# Nanobody substitutions against a putative oxidoreductase

Target, a putative oxidoreductase: MSSSLEGHVALVTGAGSGIGRATARALAEAGASVAVAGRRVGRLEELRDELEAEGRKILVLELDVTDEQAVAAAVRSTTEQLGRLDILVNNAGLMLLGPVENADTTDWTRMMDTNVMGLMYMTHAVLPELIRNQGTVVQISSVAARVVGRGSAVYNAAKFAVNGFSEGLRQEVTERGVRVVVIEPGTVETELREHITHAPSKAAITERVAKIRQLQSEDIAAAVLYAVTAPPHATVNEILIRPTDQA

Starting nanobody, numbered sequentially: QVQLVESGGGLVQAGGSLRLSCAASGRGSEFGTMGWFRQAPGKEREFVAAILWDDAITYYADSVKGRFTISRDNAKNTVYLQMNSLKPEDTAVYYCAAGDEDTLPPDPLFYEYWGQGTQVTVSS

A model of the two together, with the target as the first chain:
């Protein structure tokens, strides 16, 4: 199990923190060589140092996914330095919430550029390698691609676009042996916050949220690992995962 | 150890201005998001403003839009809150907060690191 990805190469975007960092670690600990990409080089170098101390092979790439030329260069660097590319995890993203009325629409552009265009640029750039290697692309989407809410309209739109793009892609590349996986983690509790704000004290609110048993980045990383280690004849196309206590 | 140190609080008359600073230091102090929360006596800690470090994208609570401005200085690893047109209801302890994620959530549970707080008192 811990060597199930030996000889495989993964590229993870947004790898400096959160789900991306946990996913890069899980893939490396399963035997993959991992390119970790993101804008915060120091955080990526810390991750590399930790994993190299465990005997893993990590490539650090400074990358803004909205820069299509930089995306192409990062993919080339991955194949040149690590030899191949089998797994892409698209995790880079922004969550900029607020009502539509009187919004600063440049925030919308930034969110769409990162969450949608950047994901599509990355997917486009890696696709020849994934076809060659019968590889896997993993899109870190969200429950926001399925359920909408007040204050998140544009974020919802971006995640719906990711799911739509991914299904279209899946139909094109399945016959080429490429697997397309969409992971949809629950978002933390906008609905529950309304109820929490009426709680009588900060201590009670903090204790209640701790009891909700929130999703951890490692839970999502485990879902990614499950999907990418599935036998070649089976594809995990979609995983929707919420905290158990959240309806 | 990450440390967030606030400064700039104090007493000011209604209609006045203050500028808060929060300097970040220590290993792991390269954050995705930094921001400000505040807590008045007997009330819950509430979101004030946040900034995505790399993009300088900002978000404000409705109660402070147009009056408060968040900014950052990369060289000093410092975030600022310029507070103009202060009202008595702005009286609170102001906390600097930082999170590893590239998100602007108003929920304090998304911020891993917190300063000690600085008092702002707005007299009528």
């Amino acid at each position: 199990m811990s060597s199930s990805l030996e000889g495989h190469v993964a590229l993870v975007t947004g790898a400096g923190s959160g789900i991306g960092r946990a996913t890069a670690r899980a893939l490396a600990e399963a035997g993959a060589s991992v390119a970790v990409a993101g804008r915060r080089v120091g955080r990526l170098e810390e991750l590399r140092d930790e994993l190299e101390a465990e005997g893993r092979k990590i490539l650090v790439l400074e990358l803004d996914v909205t820069d299509e030329q930089a995306v192409a260069a990062a993919v080339r660097s991955t194949t040149e330095q690590l030899g191949r590319l089998d797994i892409l995890v698209n995790n880079a993203g922004l969550m900029l919430l607020g009502p539509v009325e009187n919004a600063d629409t440049t925030d919308w552009t930034r969110m769409m550029d990162t969450n949608v265009m950047g994901l599509m640029y990355m997917t486009h750039a890696v696709l020849p390698e994934l076809i060659r290697n019968q590889g896997t692309v993993v899109q870190i989407s969200s429950v926001a691609a399925r359920v909408v809410g007040r204050g998140s309209a544009v974020y919802n739109a971006a995640k719906f676009a990711v799911n739509g793009f991914s299904e279209g892609l899946r139909q094109e590349v399945t016959e080429r042996g490429v697997r397309v996986v969409v992971i949809e983690p629950g978002t933390v509790e906008t609905e529950l916050r309304e109820h929490i704000t009426h709680a009588p004290s900060k201590a009670a609110i903090t204790e209640r949220v701790a009891k909700i048993r929130q999703l951890q980045s490692e839970d999502i990383a485990a879902a990614v690992l499950y999907a990418v280690t599935a036998p070649p004849h089976a594809t995990v196309n979609e995983i929707l995962i919420r905290p158990t206590d959240q309806a | 150890q990450v440390q967030l140190v606030e400064s700039g609080g104090g007493l000011v008359q209604a209609g006045g201005s203050l500028r808060l600073s929060c300097a970040a230091s220590g290993r792991g102090s390269e954050f995705g998001t930094m921001g400000w929360f505040r807590q008045a006596p007997g009330k819950e800690r509430e979101f004030v403003a946040a900034i995505l470090w790399d993009d300088a994208i900002t978000y404000y609570a409705d109660s402070v839009k147009g009056r408060f401005t968040i900014s950052r200085d990369n060289a000093k690893n410092t975030v600022y809150l310029q507070m103009n047109s202060l009202k008595p209801e702005d009286t609170a302890v102001y906390y600097c907060a930082a999170g590893d994620e590239d998100t602007l959530p108003p929920d304090p549970l998304f911020y891993e690191y917190w300063g000690q707080g600085t008092q702002v008192t707005v007299s009528s």

None of these binders was made or assayed, and all structures and binding effects are predictions.

## D100N/E101H

In the binder's CDR3, D100 formed a salt bridge with target R43 and backbone hydrogen bonds with S17 and R40, while E101 hydrogen-bonded to the target's G18 backbone. Replacing both was predicted to weaken binding, and the starting design remained the current lead. The mutant could not be placed reliably. Losing two acids near target arginines may have hurt, but their effects were not separated.

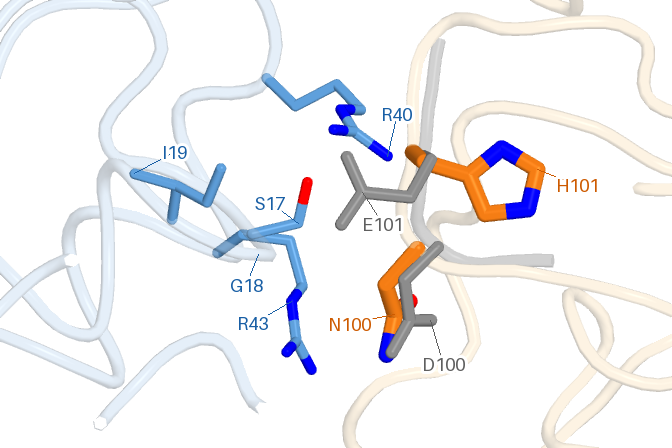
D100N/E101H near target S17, G18, R40 and R43, with old side chains in gray, new ones in orange and target residues in blue. Here and below, any dashes link polar atoms that lie close in one sampled model; the discussion ignores those that don't recur across predictions.

## T103W/P106E

Binder T103 rested against target M95, and P106, also in CDR3, grazed target R193. The pair of substitutions was predicted to weaken binding and was dropped. No dependable pose emerged to show whether the added bulk or the loss of a loop-stiffening proline mattered.

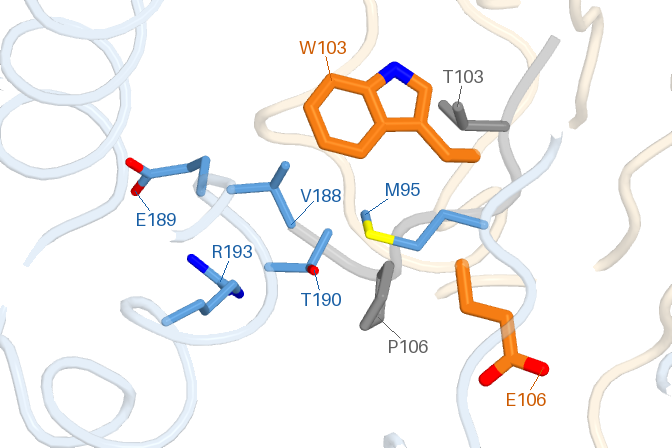
T103W/P106E near target M95, E189 and R193.

## I57F/D102I

CDR2 residue I57 packed against target L96 and R110, and CDR3 residue D102 paired with target R40. Predicted binding weakened, leaving the current lead unchanged. The complex was too uncertain to interpret, although isoleucine could not have kept the salt bridge.

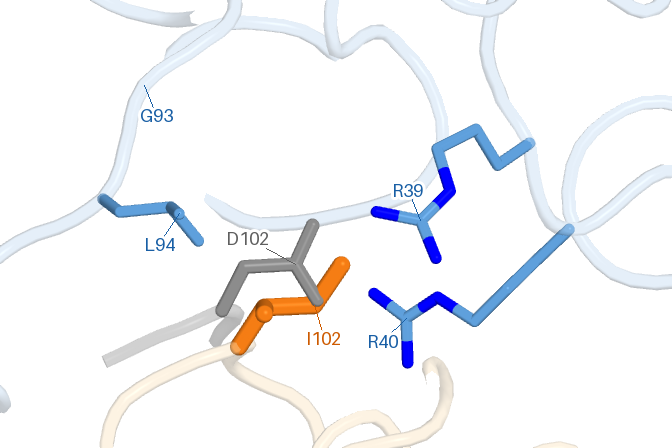
D102I near target R39, R40 and L94.

## D55R/F110L

D55 in CDR2 made a salt bridge with target R39 and a backbone hydrogen bond with target R110. The binder's F110, in CDR3, only brushed target R193. This mutant was predicted to bind more weakly and was set aside. Its placement was unresolved. An arginine facing two target arginines could be repelled, but F110L may also have contributed.

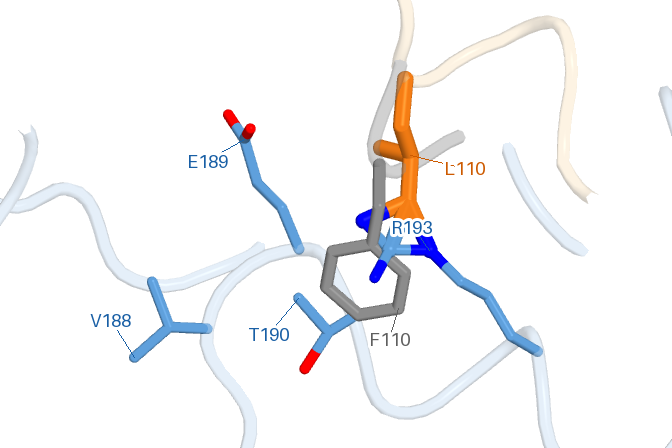
F110L near target V188, E189 and R193.

## G32V

G32 in CDR1 made marginal contact with target R40. Valine was predicted to weaken binding, so glycine stayed. No reliable pose was obtained; a branched side chain may have crowded the site or restricted the backbone.

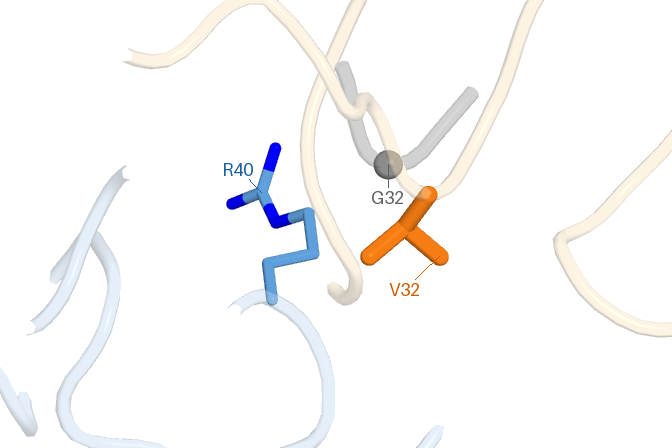
G32V beside target R40.

## L104F

CDR3 residue L104 lay against target L96 and shared a backbone hydrogen bond with M95. Weaker binding was predicted for phenylalanine, and it was not kept. The binding mode was uncertain, but the larger, rigid ring may have disturbed the backbone pairing.

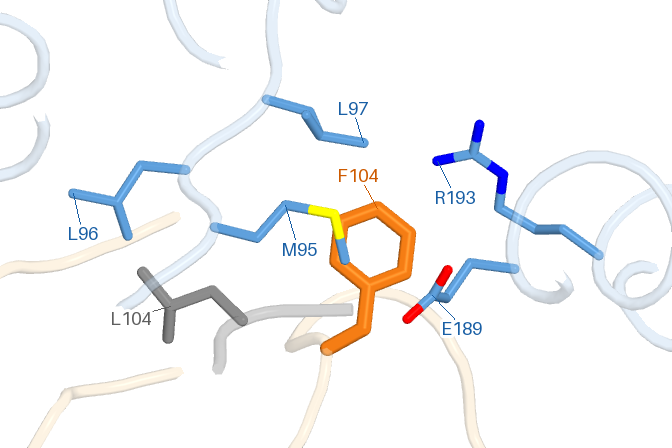
L104F near target M95, L96 and L97.

## P106N

This substitution changed only the CDR3 proline that skimmed target R193. It was predicted to weaken binding and was discarded. The mutant had no convincing pose. Since both mutants lacking P106 fared worse, the proline may have served mainly to shape the loop.

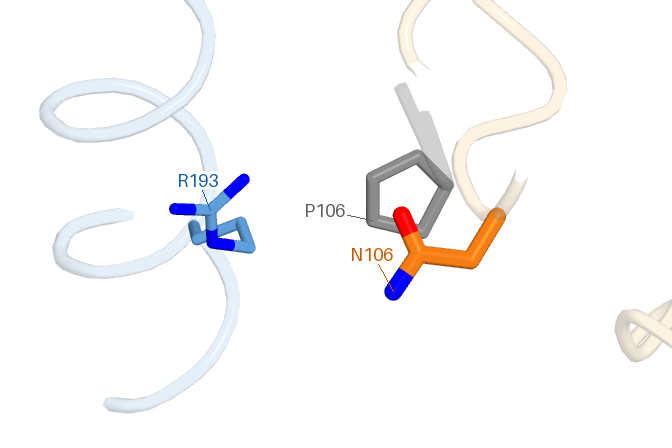
P106N beside target R193.

## D107Y

The binder's D107, in CDR3, sat near the similarly charged target E189. Tyrosine was predicted to weaken binding, and the starting design was still the current lead. With no trustworthy pose, the contacts could not explain why removing an apparent repulsion did not help.

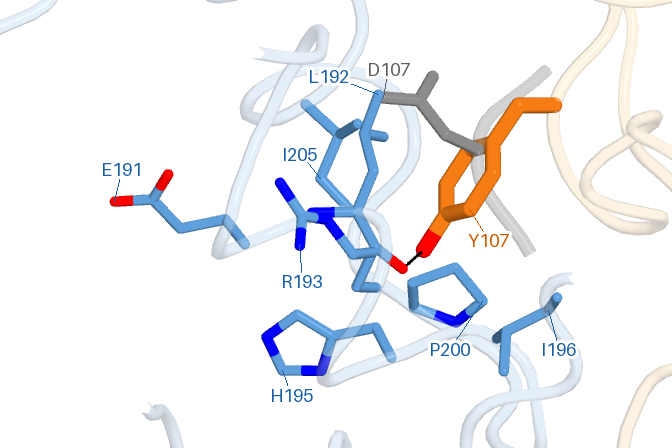
D107Y near target L192, R193 and I196.

## D54L

D54 in CDR2 packed against target R39 and formed a salt bridge with it. Leucine was predicted to strengthen binding, and this mutant became the current lead. L54 kept the packing, plausibly against the arginine's aliphatic stem, while the neighboring D55 still offered a negative charge.

The pose shifted, adding hydrogen bonds from binder G28, E30 and E101 to target E46, R40 and S17, respectively. Binder F31 and D102 lost their bonds to R40, and L104 no longer packed on target L96. The benefit may therefore have come from the wider rearrangement.

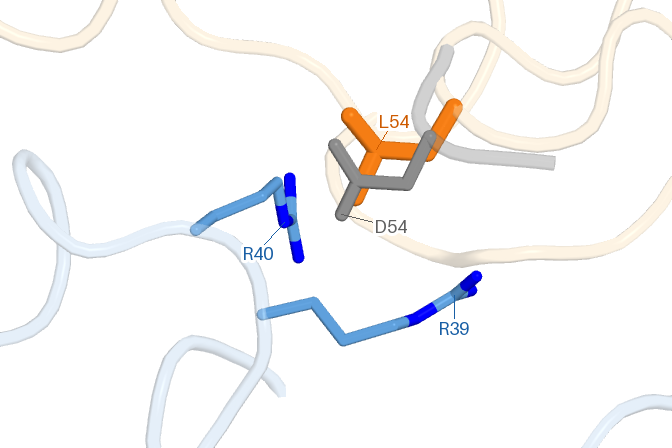
D54L beside target R39 and R40.

## T103W

In the current lead, CDR3 residue T103 packed against target M95 and hydrogen-bonded to its backbone. Tryptophan left predicted binding about the same and was not adopted. In a shifted pose, W103 kept the packing without the hydrogen bond, suggesting that the hydroxyl was dispensable and that bulk was tolerated in this background.

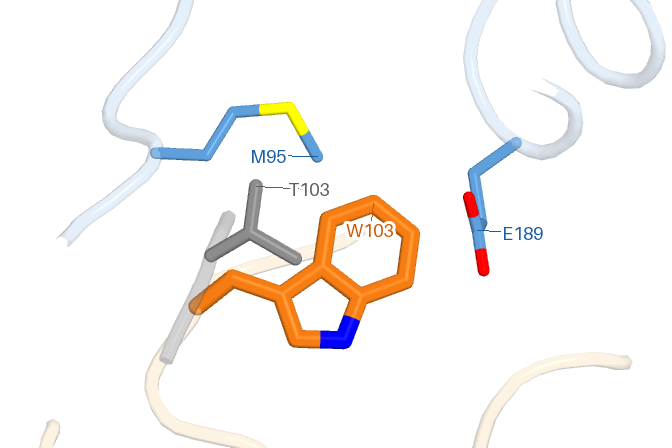
T103W near target M95 and E189.

## L109M

L109 in CDR3 had no persistent target contact in the current lead. Methionine made no appreciable difference to predicted binding, so leucine was retained. M109 likewise found no steady partner, consistent with the neutral result, although the pose moved and binder D55 lost its backbone hydrogen bond with target R110.

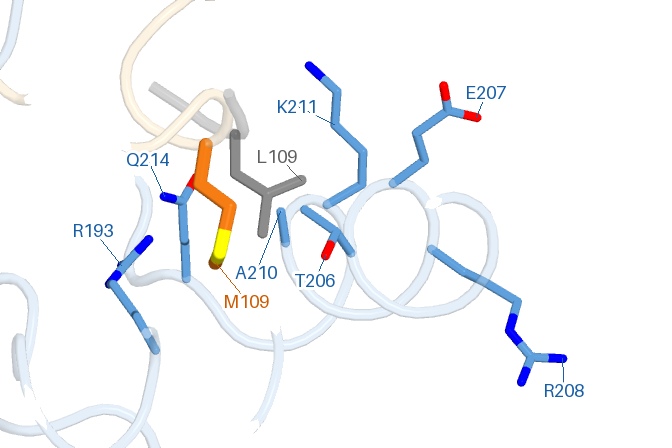
L109M near target R193, R208 and K211.

## T103I/P105S

In CDR3, T103 made its packing and hydrogen-bond contacts with target M95, whereas P105 had no stable partner. Together, the substitutions were predicted to strengthen binding, and both joined D54L in the current lead. I103 packed against M95, and S105 lightly touched target L97.

As the pose shifted, binder F31 and D102 regained their bonds to target R40. CDR1 lost contacts with target G42 and E46, and its R27 approached the like-charged target R43. Isoleucine may have suited the nonpolar methionine, or serine may have let the loop resettle. Neither was tried alone.

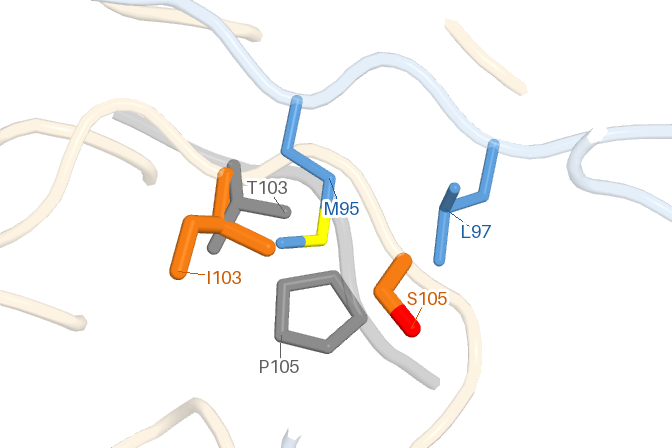
T103I/P105S beside target M95 and L97.

## G32T

CDR1 residue G32 lay at the edge of contact with target R40 and R43. Threonine was predicted to weaken binding markedly and was rejected. T32 packed against R40, and in the altered pose binder D100 gained salt bridges with both arginines. However, binder F31 lost its backbone hydrogen bond with R40, and I57 lost its packing against target D107. As with valine, a β-branched side chain seemed to fit this glycine site poorly, despite the added contacts.

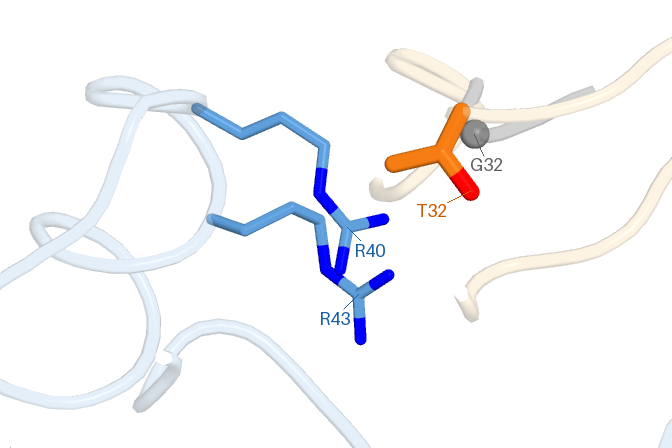
G32T beside target R40 and R43.

## P108L

P108 in CDR3 made no lasting contact with the target. Predicted binding was essentially unchanged with leucine, and the current lead stood. The pose shifted, but L108 only grazed target I205, probably burying too little surface to matter.

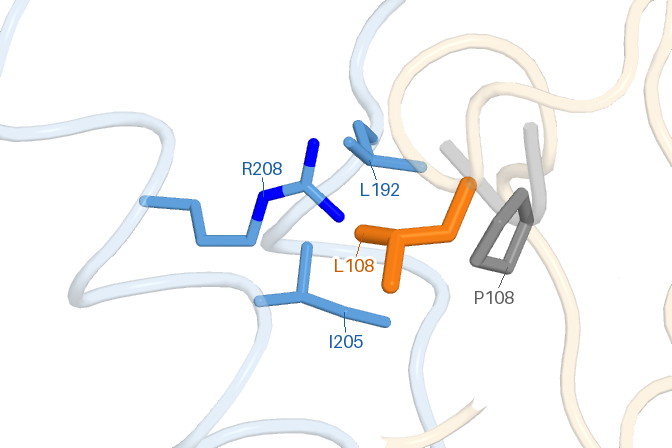
P108L near target L192, I205 and R208.

## S29A

S29 in CDR1 did not consistently engage the target. Alanine was predicted to be roughly neutral and was not carried forward. A29 also lacked a steady contact. Elsewhere, binder E30 and D100 gained bonds to target R43, and D100 to R40, while D102 lost its salt bridge with R40. These changes may have offset one another.

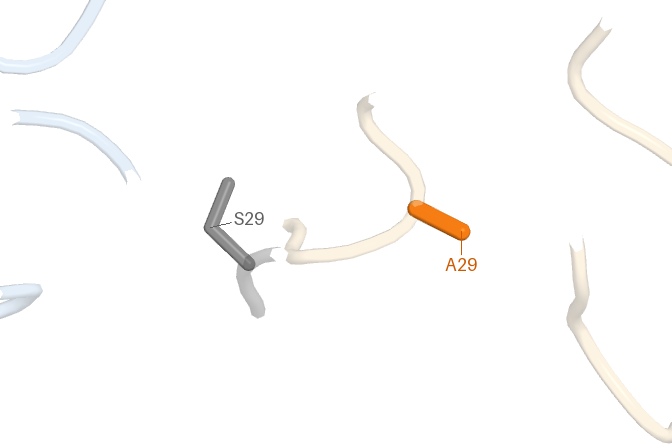
S29A, with the old binder laid onto the new pose and no target residue close enough to be drawn.

## D107Y

In the current lead, which carried D54L/T103I/P105S, binder D107 made only glancing contact with target E189 and R193. Tyrosine was predicted to strengthen binding and was kept. The pose shifted, and Y107 packed against target L192 and I196, nonpolar helical residues well suited to an aromatic ring. Because the same substitution had been unfavorable in the starting design, the intervening changes probably positioned CDR3 to use this patch.

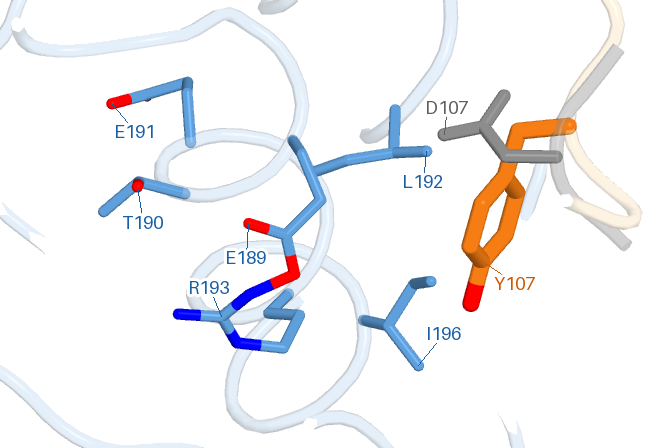
D107Y near target E189, L192, R193 and I196.

## Final design and target preferences

The best design carried D54L/T103I/P105S/D107Y: QVQLVESGGGLVQAGGSLRLSCAASGRGSEFGTMGWFRQAPGKEREFVAAILWLDAITYYADSVKGRFTISRDNAKNTVYLQMNSLKPEDTAVYYCAAGDEDILSPYPLFYEYWGQGTQVTVSS

It was predicted to bind far more strongly than the starting nanobody, although its modelled interface was only moderately confident.

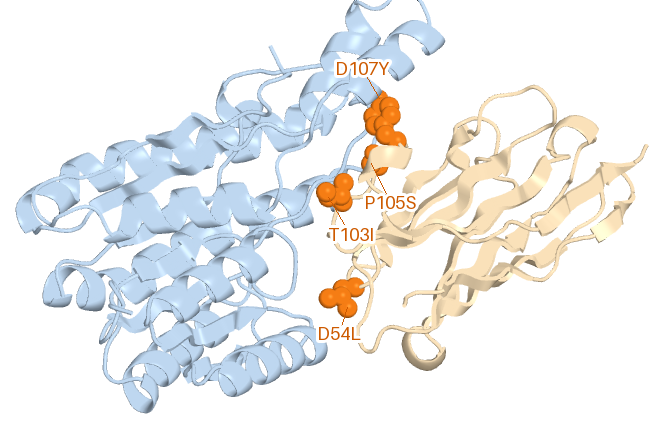
The final complex, with the target in pale blue, the binder in pale orange and side chains that differ from the start as orange spheres.

The predictions favored a binder that combined charge pairing with nonpolar packing. Acidic binder residues met the target's arginines, D55 pairing with R39 and R110 and D102 with R39 and R40, while position 54 did better as leucine. Along the target's L94–L97 loop, binder L52, I103 and L104 supplied aliphatic packing, and D102 and L104 made backbone hydrogen bonds. Binder Y107 covered target L192 and I196, though tyrosine helped only after the other substitutions, and L109 lay against target V188 and V209.

The predictions disfavored β-branched residues at binder position 32 and, in the starting background, phenylalanine at 104 and replacement of P106. Mutants that removed the acids at 55, 100/101 or 102 also fared worse, although each carried two substitutions. Changes at 29, 108 and 109 that made little or no contact brought no predicted gain.